# Designing a minibinder against a Sulfolobales cofactor biosynthesis domain

A methionine flanked by two alanines marks a loop on the target, a dinitrogenase iron-molybdenum cofactor biosynthesis domain-containing protein from Sulfolobales. Nearby helices add charged, aromatic and nonpolar side chains to the site. All structures and binding outcomes here come from computation, and none is measured.

Target sequence: MRIAIPVTNGYVEGPGEALKVQIYEVEGQEYKLIEEYENPALKAMAVRGAHMLKSAIDRGVNAVIVAEMGPPGLRLLQNYKIKAYLAEGLDVKTAIEKFIKGELPELIKPTHEEHHHHHHYY

Starting binder, 65 residues: MSEEERRRLVAELERERQETMDKLLDEIIRIDRETGDAALSNRLLNALDEWVREQSEKIAAIAAQ

Computed backbone of the complex, before any changes:
């Protein structure tokens, strides 16, 4: 299966904040990095998380591992039947290993309210 | 306009911006799924981003009066 992880300096981040997106192929107990690219959210101002998540959707991912998720991002993933898993404060290796063991909580609800995650453009 | 009236206007504009953004995002998702055209949906997402930025600038100007 394929998973996407927004990553900065080896740590899992939010989809709108990370510098890079990593795509992994996961098979049984093994995983392999198959692509790393610049997070398209970096060029967005207002719907940053949606830009990252859409880029992962276009790459055929089945799940995402994130440090946080707002309501618009979760709504987007649900429309594509993609599951989100929470890995706040974890490095990528630890996050993937916990995902394989089924130890990461699935995000069914956002981790924060919309008004707590705004970017001021002005 | 009073300070209270300005704060109330800003809050209403912020609510309308959020509601419009949510509706347009839903439409972009629907278009993407119906057409399978990722380039089109990404262009629409960029247009939405620009529109939200423009509304945010207008609201900030009103709030600073």
């Amino acid at each position: 299966m394929r998973i996407a992880i927004p990553v900065t300096n080896g740590y899992v981040e939010g989809p709108g904040e990370a510098l890079k997106v990593q795509i992994y192929e996961v098979e049984g107990q093994e995983y392999k990095l198959i692509e790393e690219y610049e997070n398209p959210a970096l060029k967005a101002m207002a719907v940053r998380g949606a830009h990252m998540l859409k880029s992962a959707i276009d790459r055929g991912v089945n799940a995402v591992i994130v440090a946080e998720m707002g309501p618009p991002g979760l709504r987007l993933l649900q429309n594509y039947k993609i599951k989100a898993y929470l890995a706040e404060g974890l490095d990528v290796k630890t996050a993937i290993e916990k995902f394989i063991k089924g130890e990461l909580p699935e995000l069914i609800k956002p981790t924060h309210e919309e008004h707590h995650h705004h970017h001021h453009y002005y | 306009m009073s300070e209270e009236e300005r704060r109330r206007l800003v809050a209403e504009l912020e609510r309308e911006r959020q509601e419009t953004m949510d509706k347009l995002l839903d439409e972009i998702i629907r278009i993407d799924r119906e057409t399978g055209d990722a380039a089109l949906s990404n262009r629409l997402l960029n247009a939405l981003d620009e529109w939200v930025r423009e509304q945010s600038e207008k609201i900030a100007a009103i709030a600073a009066q």

The binder presents two helices to this site. Each candidate carries one or two swaps in the binder and is compared with the baseline, the best design so far.

## Facing the target's helices

What does alanine 38 to leucine do in helix 2? Predicted binding is weaker. Ala38 only grazes the target's Lys54 and Asp58, and leucine yields no reliable pose. A larger greasy group may sit poorly beside these charges.

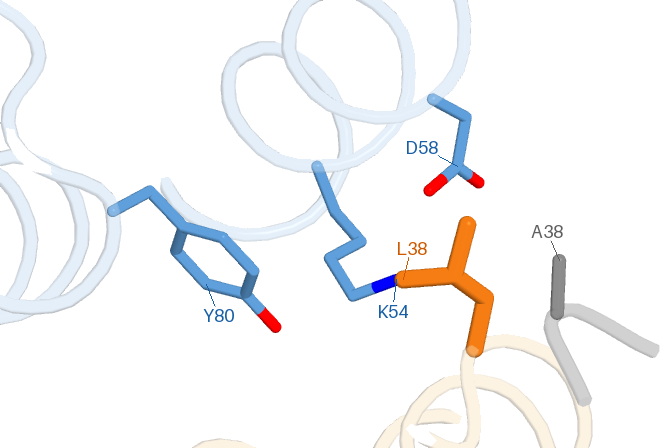
Alanine 38 to leucine near target Lys54, Asp58 and Tyr80, with the old side chain gray, the new one orange and target residues blue. Throughout, dashed lines are the polar contacts of just the one model drawn; some don't hold up in repeat predictions, and the text doesn't count them.

How does leucine 25 to aspartate fare in helix 1? The modelled interaction gets much weaker. Leu25 rests against the target's Pro72, whereas the candidate cannot be placed with confidence. A charge is probably a poor partner for that nonpolar ring.

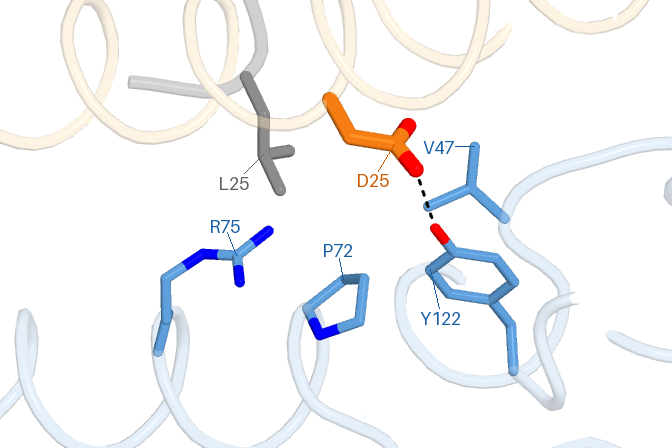
Leucine 25 to aspartate, with target Val47, Pro72 and Arg75.

What about isoleucine 29 to tryptophan, one turn along? The calculation disfavors it. Ile29 nestles against the target's Leu76, Asn79 and Tyr80. With tryptophan the pose is uncertain, plausibly because the double ring needs too much room.

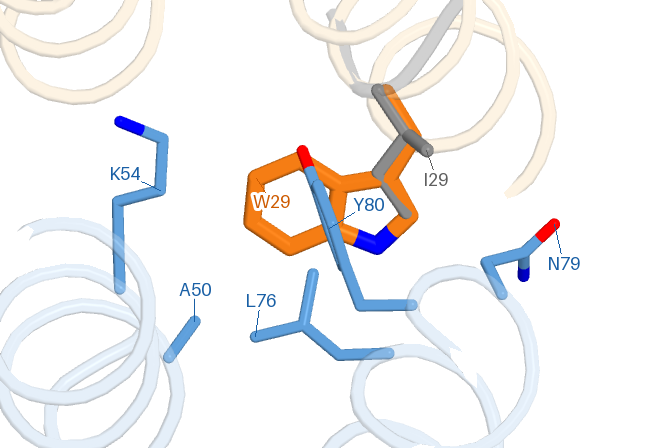
Isoleucine 29 to tryptophan, overlaid on the earlier pose beside target Leu76, Asn79 and Tyr80.

## Around the methionine loop

What follows from glutamine 18 to asparagine in helix 1, together with arginine 53 to glutamine in helix 2? Predicted binding is much stronger, and this candidate becomes the baseline. Position 18 still hydrogen-bonds to the target's Glu114, and position 53 still lies against its Met45. These unchanged contacts do not explain the gain, and neither swap can be credited alone.

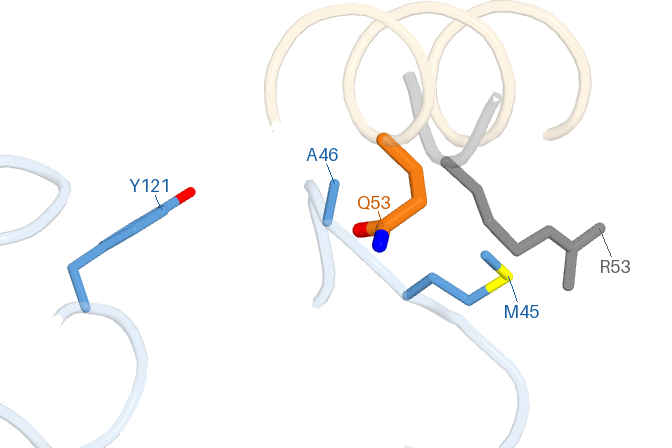
Arginine 53 to glutamine near target Met45 and Ala46.

How does helix 2 respond to aspartate 49 to arginine? The swap is predicted to be strongly deleterious. Asp49 tucks against the target's loop, hydrogen-bonding to the backbone of Met45, Ala46 and Val47. A carboxylate is well suited to accepting bonds from backbone NH groups. Long, positive arginine cannot do that job, which may be why no dependable pose emerges.

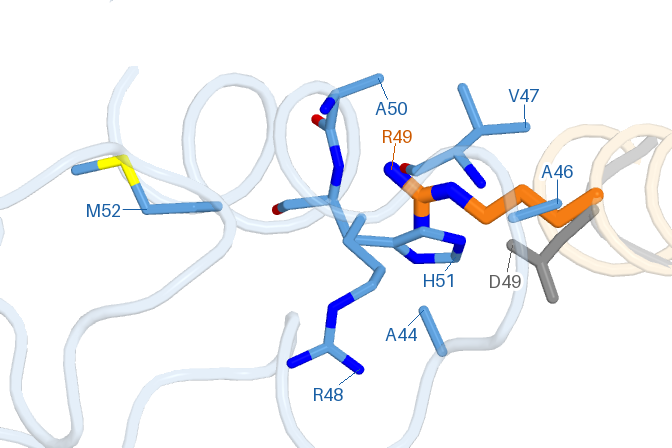
Aspartate 49 to arginine, overlaid on the earlier pose beside target Ala44, Ala46, Val47 and His51.

What happens with serine 56 to asparagine, farther along helix 2? The modelled interaction gets stronger, so the swap joins the baseline. Ser56 has no consistent target contact, while Asn56 just reaches the target's Ala46. The binder's Asn46 also gains a hydrogen bond to the target's His51, so the benefit may be partly indirect.

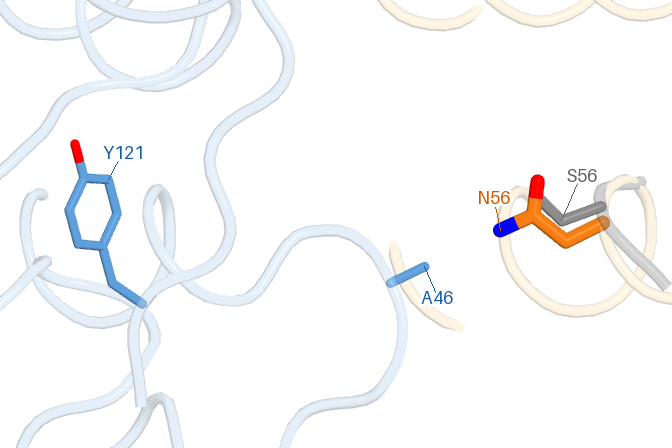
Serine 56 to asparagine, with target Ala46 and Tyr121.

And aspartate 49 to asparagine, paired with glutamine 53 to asparagine? The pair is strongly disfavored by the calculation. Asn49 keeps backbone bonds to the target's Met45 and Ala46 but loses the one to Val47, along with most of the loop packing. Asn53 still touches Met45, while the binder's Met21 leaves the target's Pro72. Losing the carboxylate is a plausible cause, though the swaps are not separated.

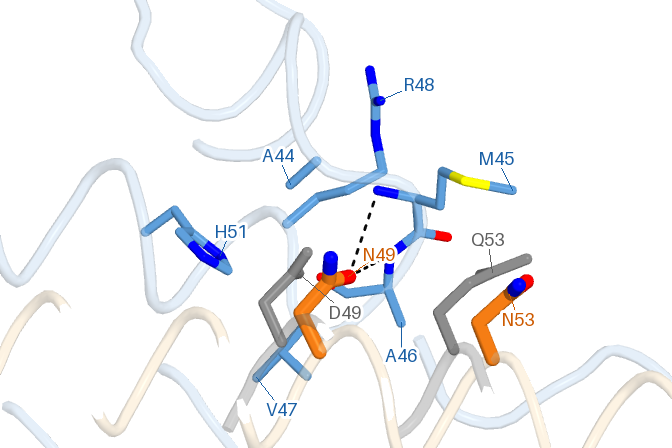
Aspartate 49 and glutamine 53, each to asparagine, beside target Met45, Ala46, Val47 and His51.

What comes of aspartate 22 to glutamate in helix 1, plus aspartate 49 to phenylalanine? Predicted binding is far weaker. The binder adopts a different pose. Position 22 trades its salt bridge with the target's Arg75 for one with Lys54, close to the like-charged Asp58. Phe49 abandons the loop for the target's Pro72, Arg75 and Leu76, perhaps because its ring cannot supply the backbone bonds. Either swap could contribute.

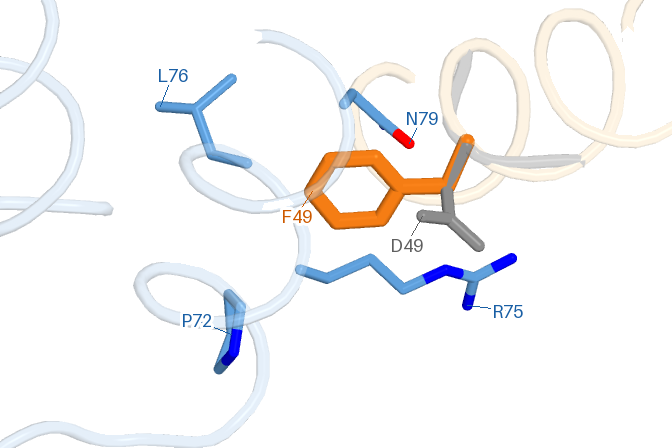
Aspartate 49 to phenylalanine near target Pro72, Arg75 and Leu76, with the old binder overlaid on the new pose.

## Beside the target's Lys54 and Tyr80

What is the effect of aspartate 32 to histidine in helix 1? The modelled interaction gets weaker. Asp32 forms a salt bridge with the target's Lys54 and a hydrogen bond to Tyr80, though it lies near the negative Asp58. His32 only leans on Asp58. The binder also loses contacts from Leu25, Asp26 and Ile29, suggesting that the ring disturbs how helix 1 sits.

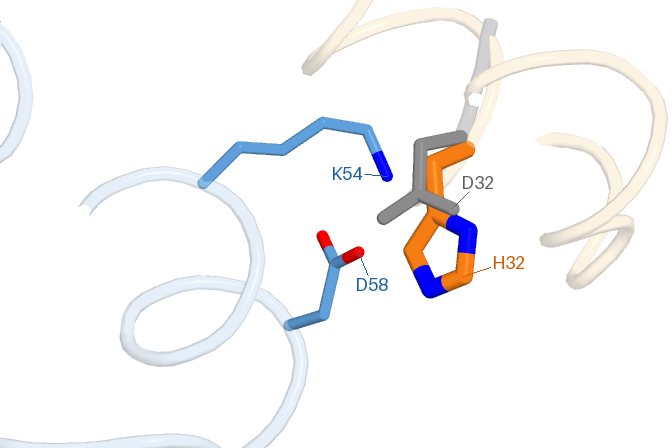
Aspartate 32 to histidine near target Lys54 and Asp58, with the old binder overlaid on the new pose.

How do aspartate 22 to leucine and aspartate 32 to glutamine fare together? They are predicted to be highly deleterious. No trustworthy pose remains. The swaps remove the charges that pair with the target's Arg75 and Lys54, respectively, but their individual costs are unknown.

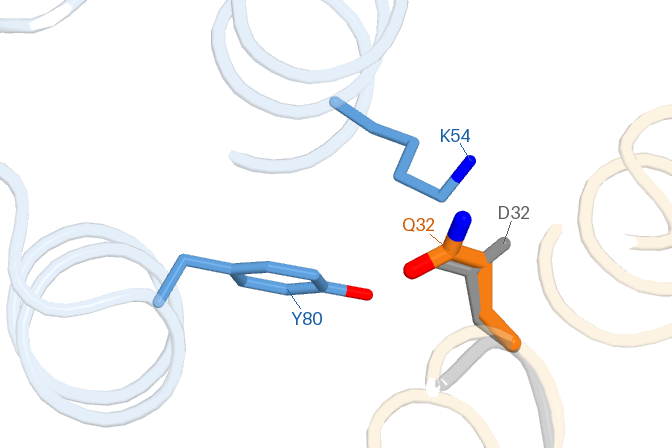
Aspartate 32 to glutamine, overlaid on the earlier pose beside target Lys54 and Tyr80.

What about arginine 33 to glutamate in helix 1, with alanine 38 to phenylalanine? Predicted binding is much weaker. Arg33 hydrogen-bonds to the backbone of the target's Asn79 and lies against Tyr80, while Glu33 has no lasting contact. Phe38 presses on the target's Asp58. Bulk at 38 may be unwelcome, as leucine suggests, but the charge reversal could matter too.

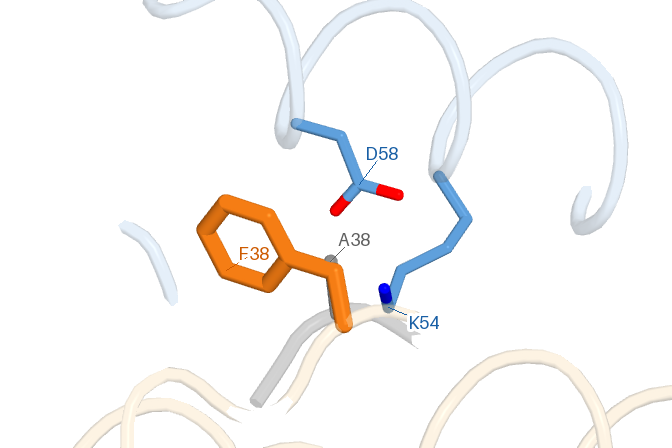
Alanine 38 to phenylalanine beside target Lys54 and Asp58.

Where does aspartate 32 to alanine leave the design? The swap is predicted to be neutral, and the baseline stays. Ala32 merely brushes the target's Lys54 and Asp58, and the pose shifts. The binder's Leu25 moves from the target's Pro72 to Ala50, and its Met21 picks up Val47. The Lys54 salt bridge thus looks dispensable, so histidine's cost may reflect size or shape.

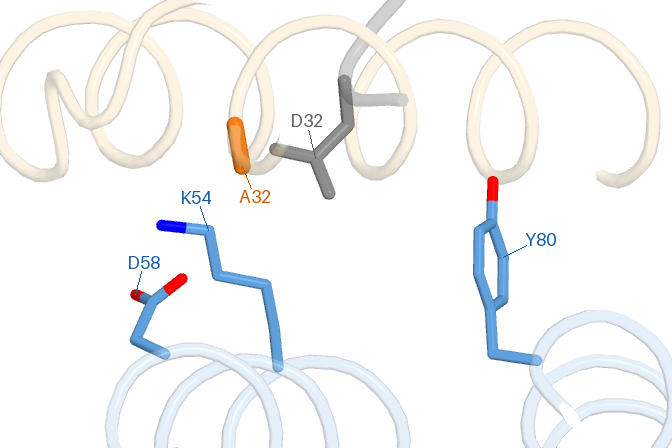
Aspartate 32 to alanine, with target Lys54, Asp58 and Tyr80.

## Along both binder helices

What does valine 52 to isoleucine do in helix 2? The calculation strongly disfavors it. Val52 fits against the target's Ala46 and Val47, whereas Ile52 meets Asn79 in a different pose. The fit at the loop may be too snug for even one extra carbon.

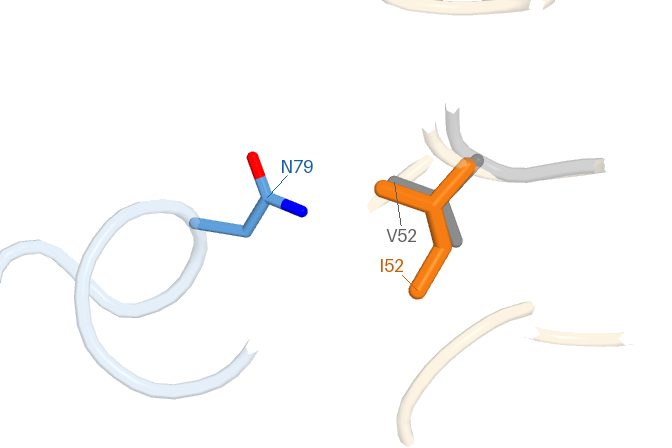
Valine 52 to isoleucine near target Asn79, with the old binder overlaid on the new pose.

How does arginine 17 to lysine fare in helix 1? Predicted binding is essentially unchanged, and the swap is not kept. Arg17 has no persistent contact, while Lys17 hydrogen-bonds to the target's His116. That bond, in the target's probably flexible tail, seems to add little.

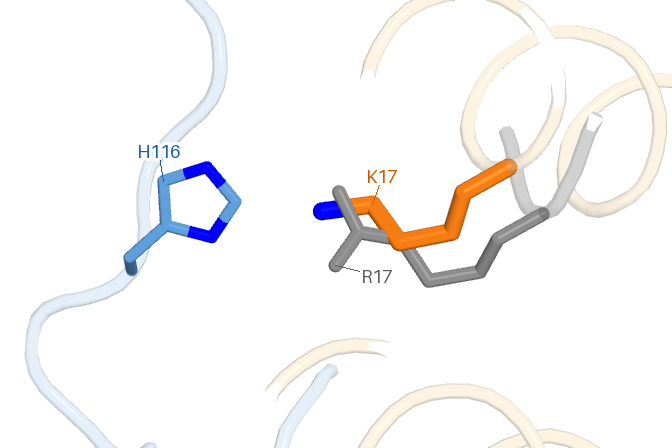
Arginine 17 to lysine beside target His116.

What follows from arginine 33 to proline? The modelled interaction gets far weaker. Pro33 still touches the target's Tyr80 but loses the backbone bond to Asn79. Farther off, the binder's Asp22 loses its salt bridge with the target's Arg75, and Met21 moves from Pro72 to Val47. Proline lacks a backbone NH and may distort the helix here.

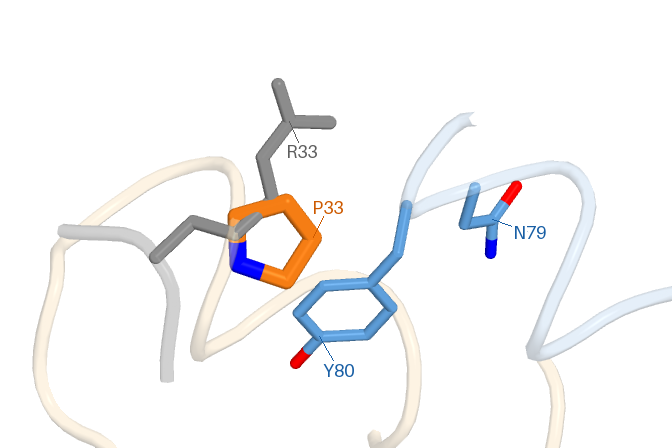
Arginine 33 to proline, with target Asn79 and Tyr80.

And isoleucine 29 to valine? Predicted binding is stronger, making this candidate the baseline. Val29 gives up the target's Leu76 but keeps Asn79 and Tyr80, and the binder's Asp26 gains a hydrogen bond to Asn79. A smaller side chain may let the helix settle better, consistent with the tryptophan result.

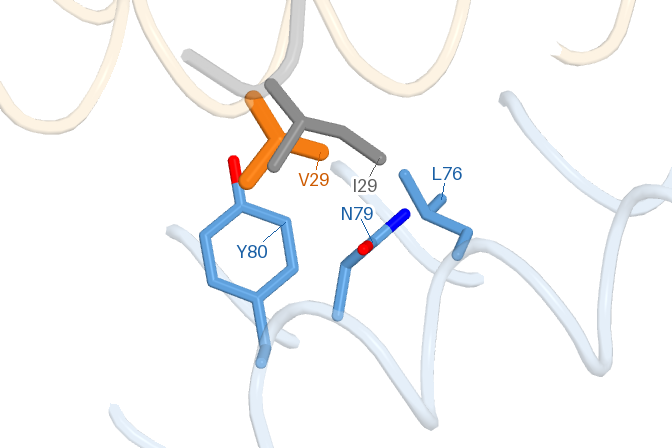
Isoleucine 29 to valine beside target Leu76, Asn79 and Tyr80.

What happens with arginine 17 to leucine plus valine 29 to proline? The pair is predicted to be neutral and is not carried forward. Position 17 loses a faint touch on the target's His117, while compact Pro29 still meets Asn79 and Tyr80. The binder's Arg33 loses its backbone bond, but its Ile28, Asp32 and Asn42 gain packing around the target's Lys54 and Tyr80, possibly compensating.

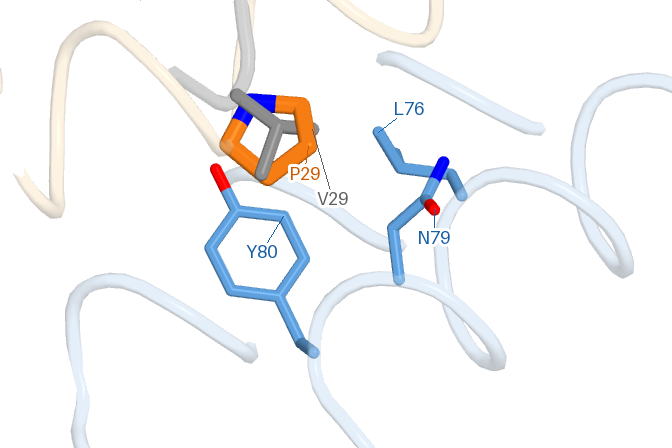
Valine 29 to proline, with target Leu76, Asn79 and Tyr80.

## The whole interface

The best design combines glutamine 18 to asparagine, isoleucine 29 to valine, arginine 53 to glutamine and serine 56 to asparagine. Its predicted binding is much stronger than the starting binder's, and its interface is modelled with confidence.

Final sequence: MSEEERRRLVAELERERNETMDKLLDEIVRIDRETGDAALSNRLLNALDEWVQEQNEKIAAIAAQ

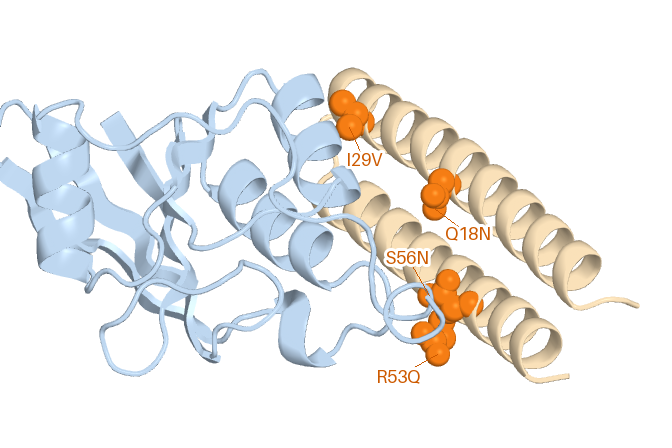
The final complex, with the target pale blue, the binder pale orange and side chains that differ from the start as orange spheres.

At the target's Met45 to Val47 loop, the predictions favor aspartate at binder position 49 to bond with the backbone, and a snug valine at 52. Nearby they favor Asn56, and Gln53 as tested alongside Asn18.

Along helix 1, they favor nonpolar Leu25 against the target's Pro72 and a compact residue such as valine at 29 against its Asn79 and Tyr80. The binder's Asp22 and Asp26 pair with the target's Arg75, though neither is tested alone. Position 32 accepts aspartate or alanine, and position 17 appears permissive.

The calculations argue against replacing the binder's Asp49, putting aspartate at 25, adding bulk at 29, 38 or 52, and placing histidine at 32 or proline at 33.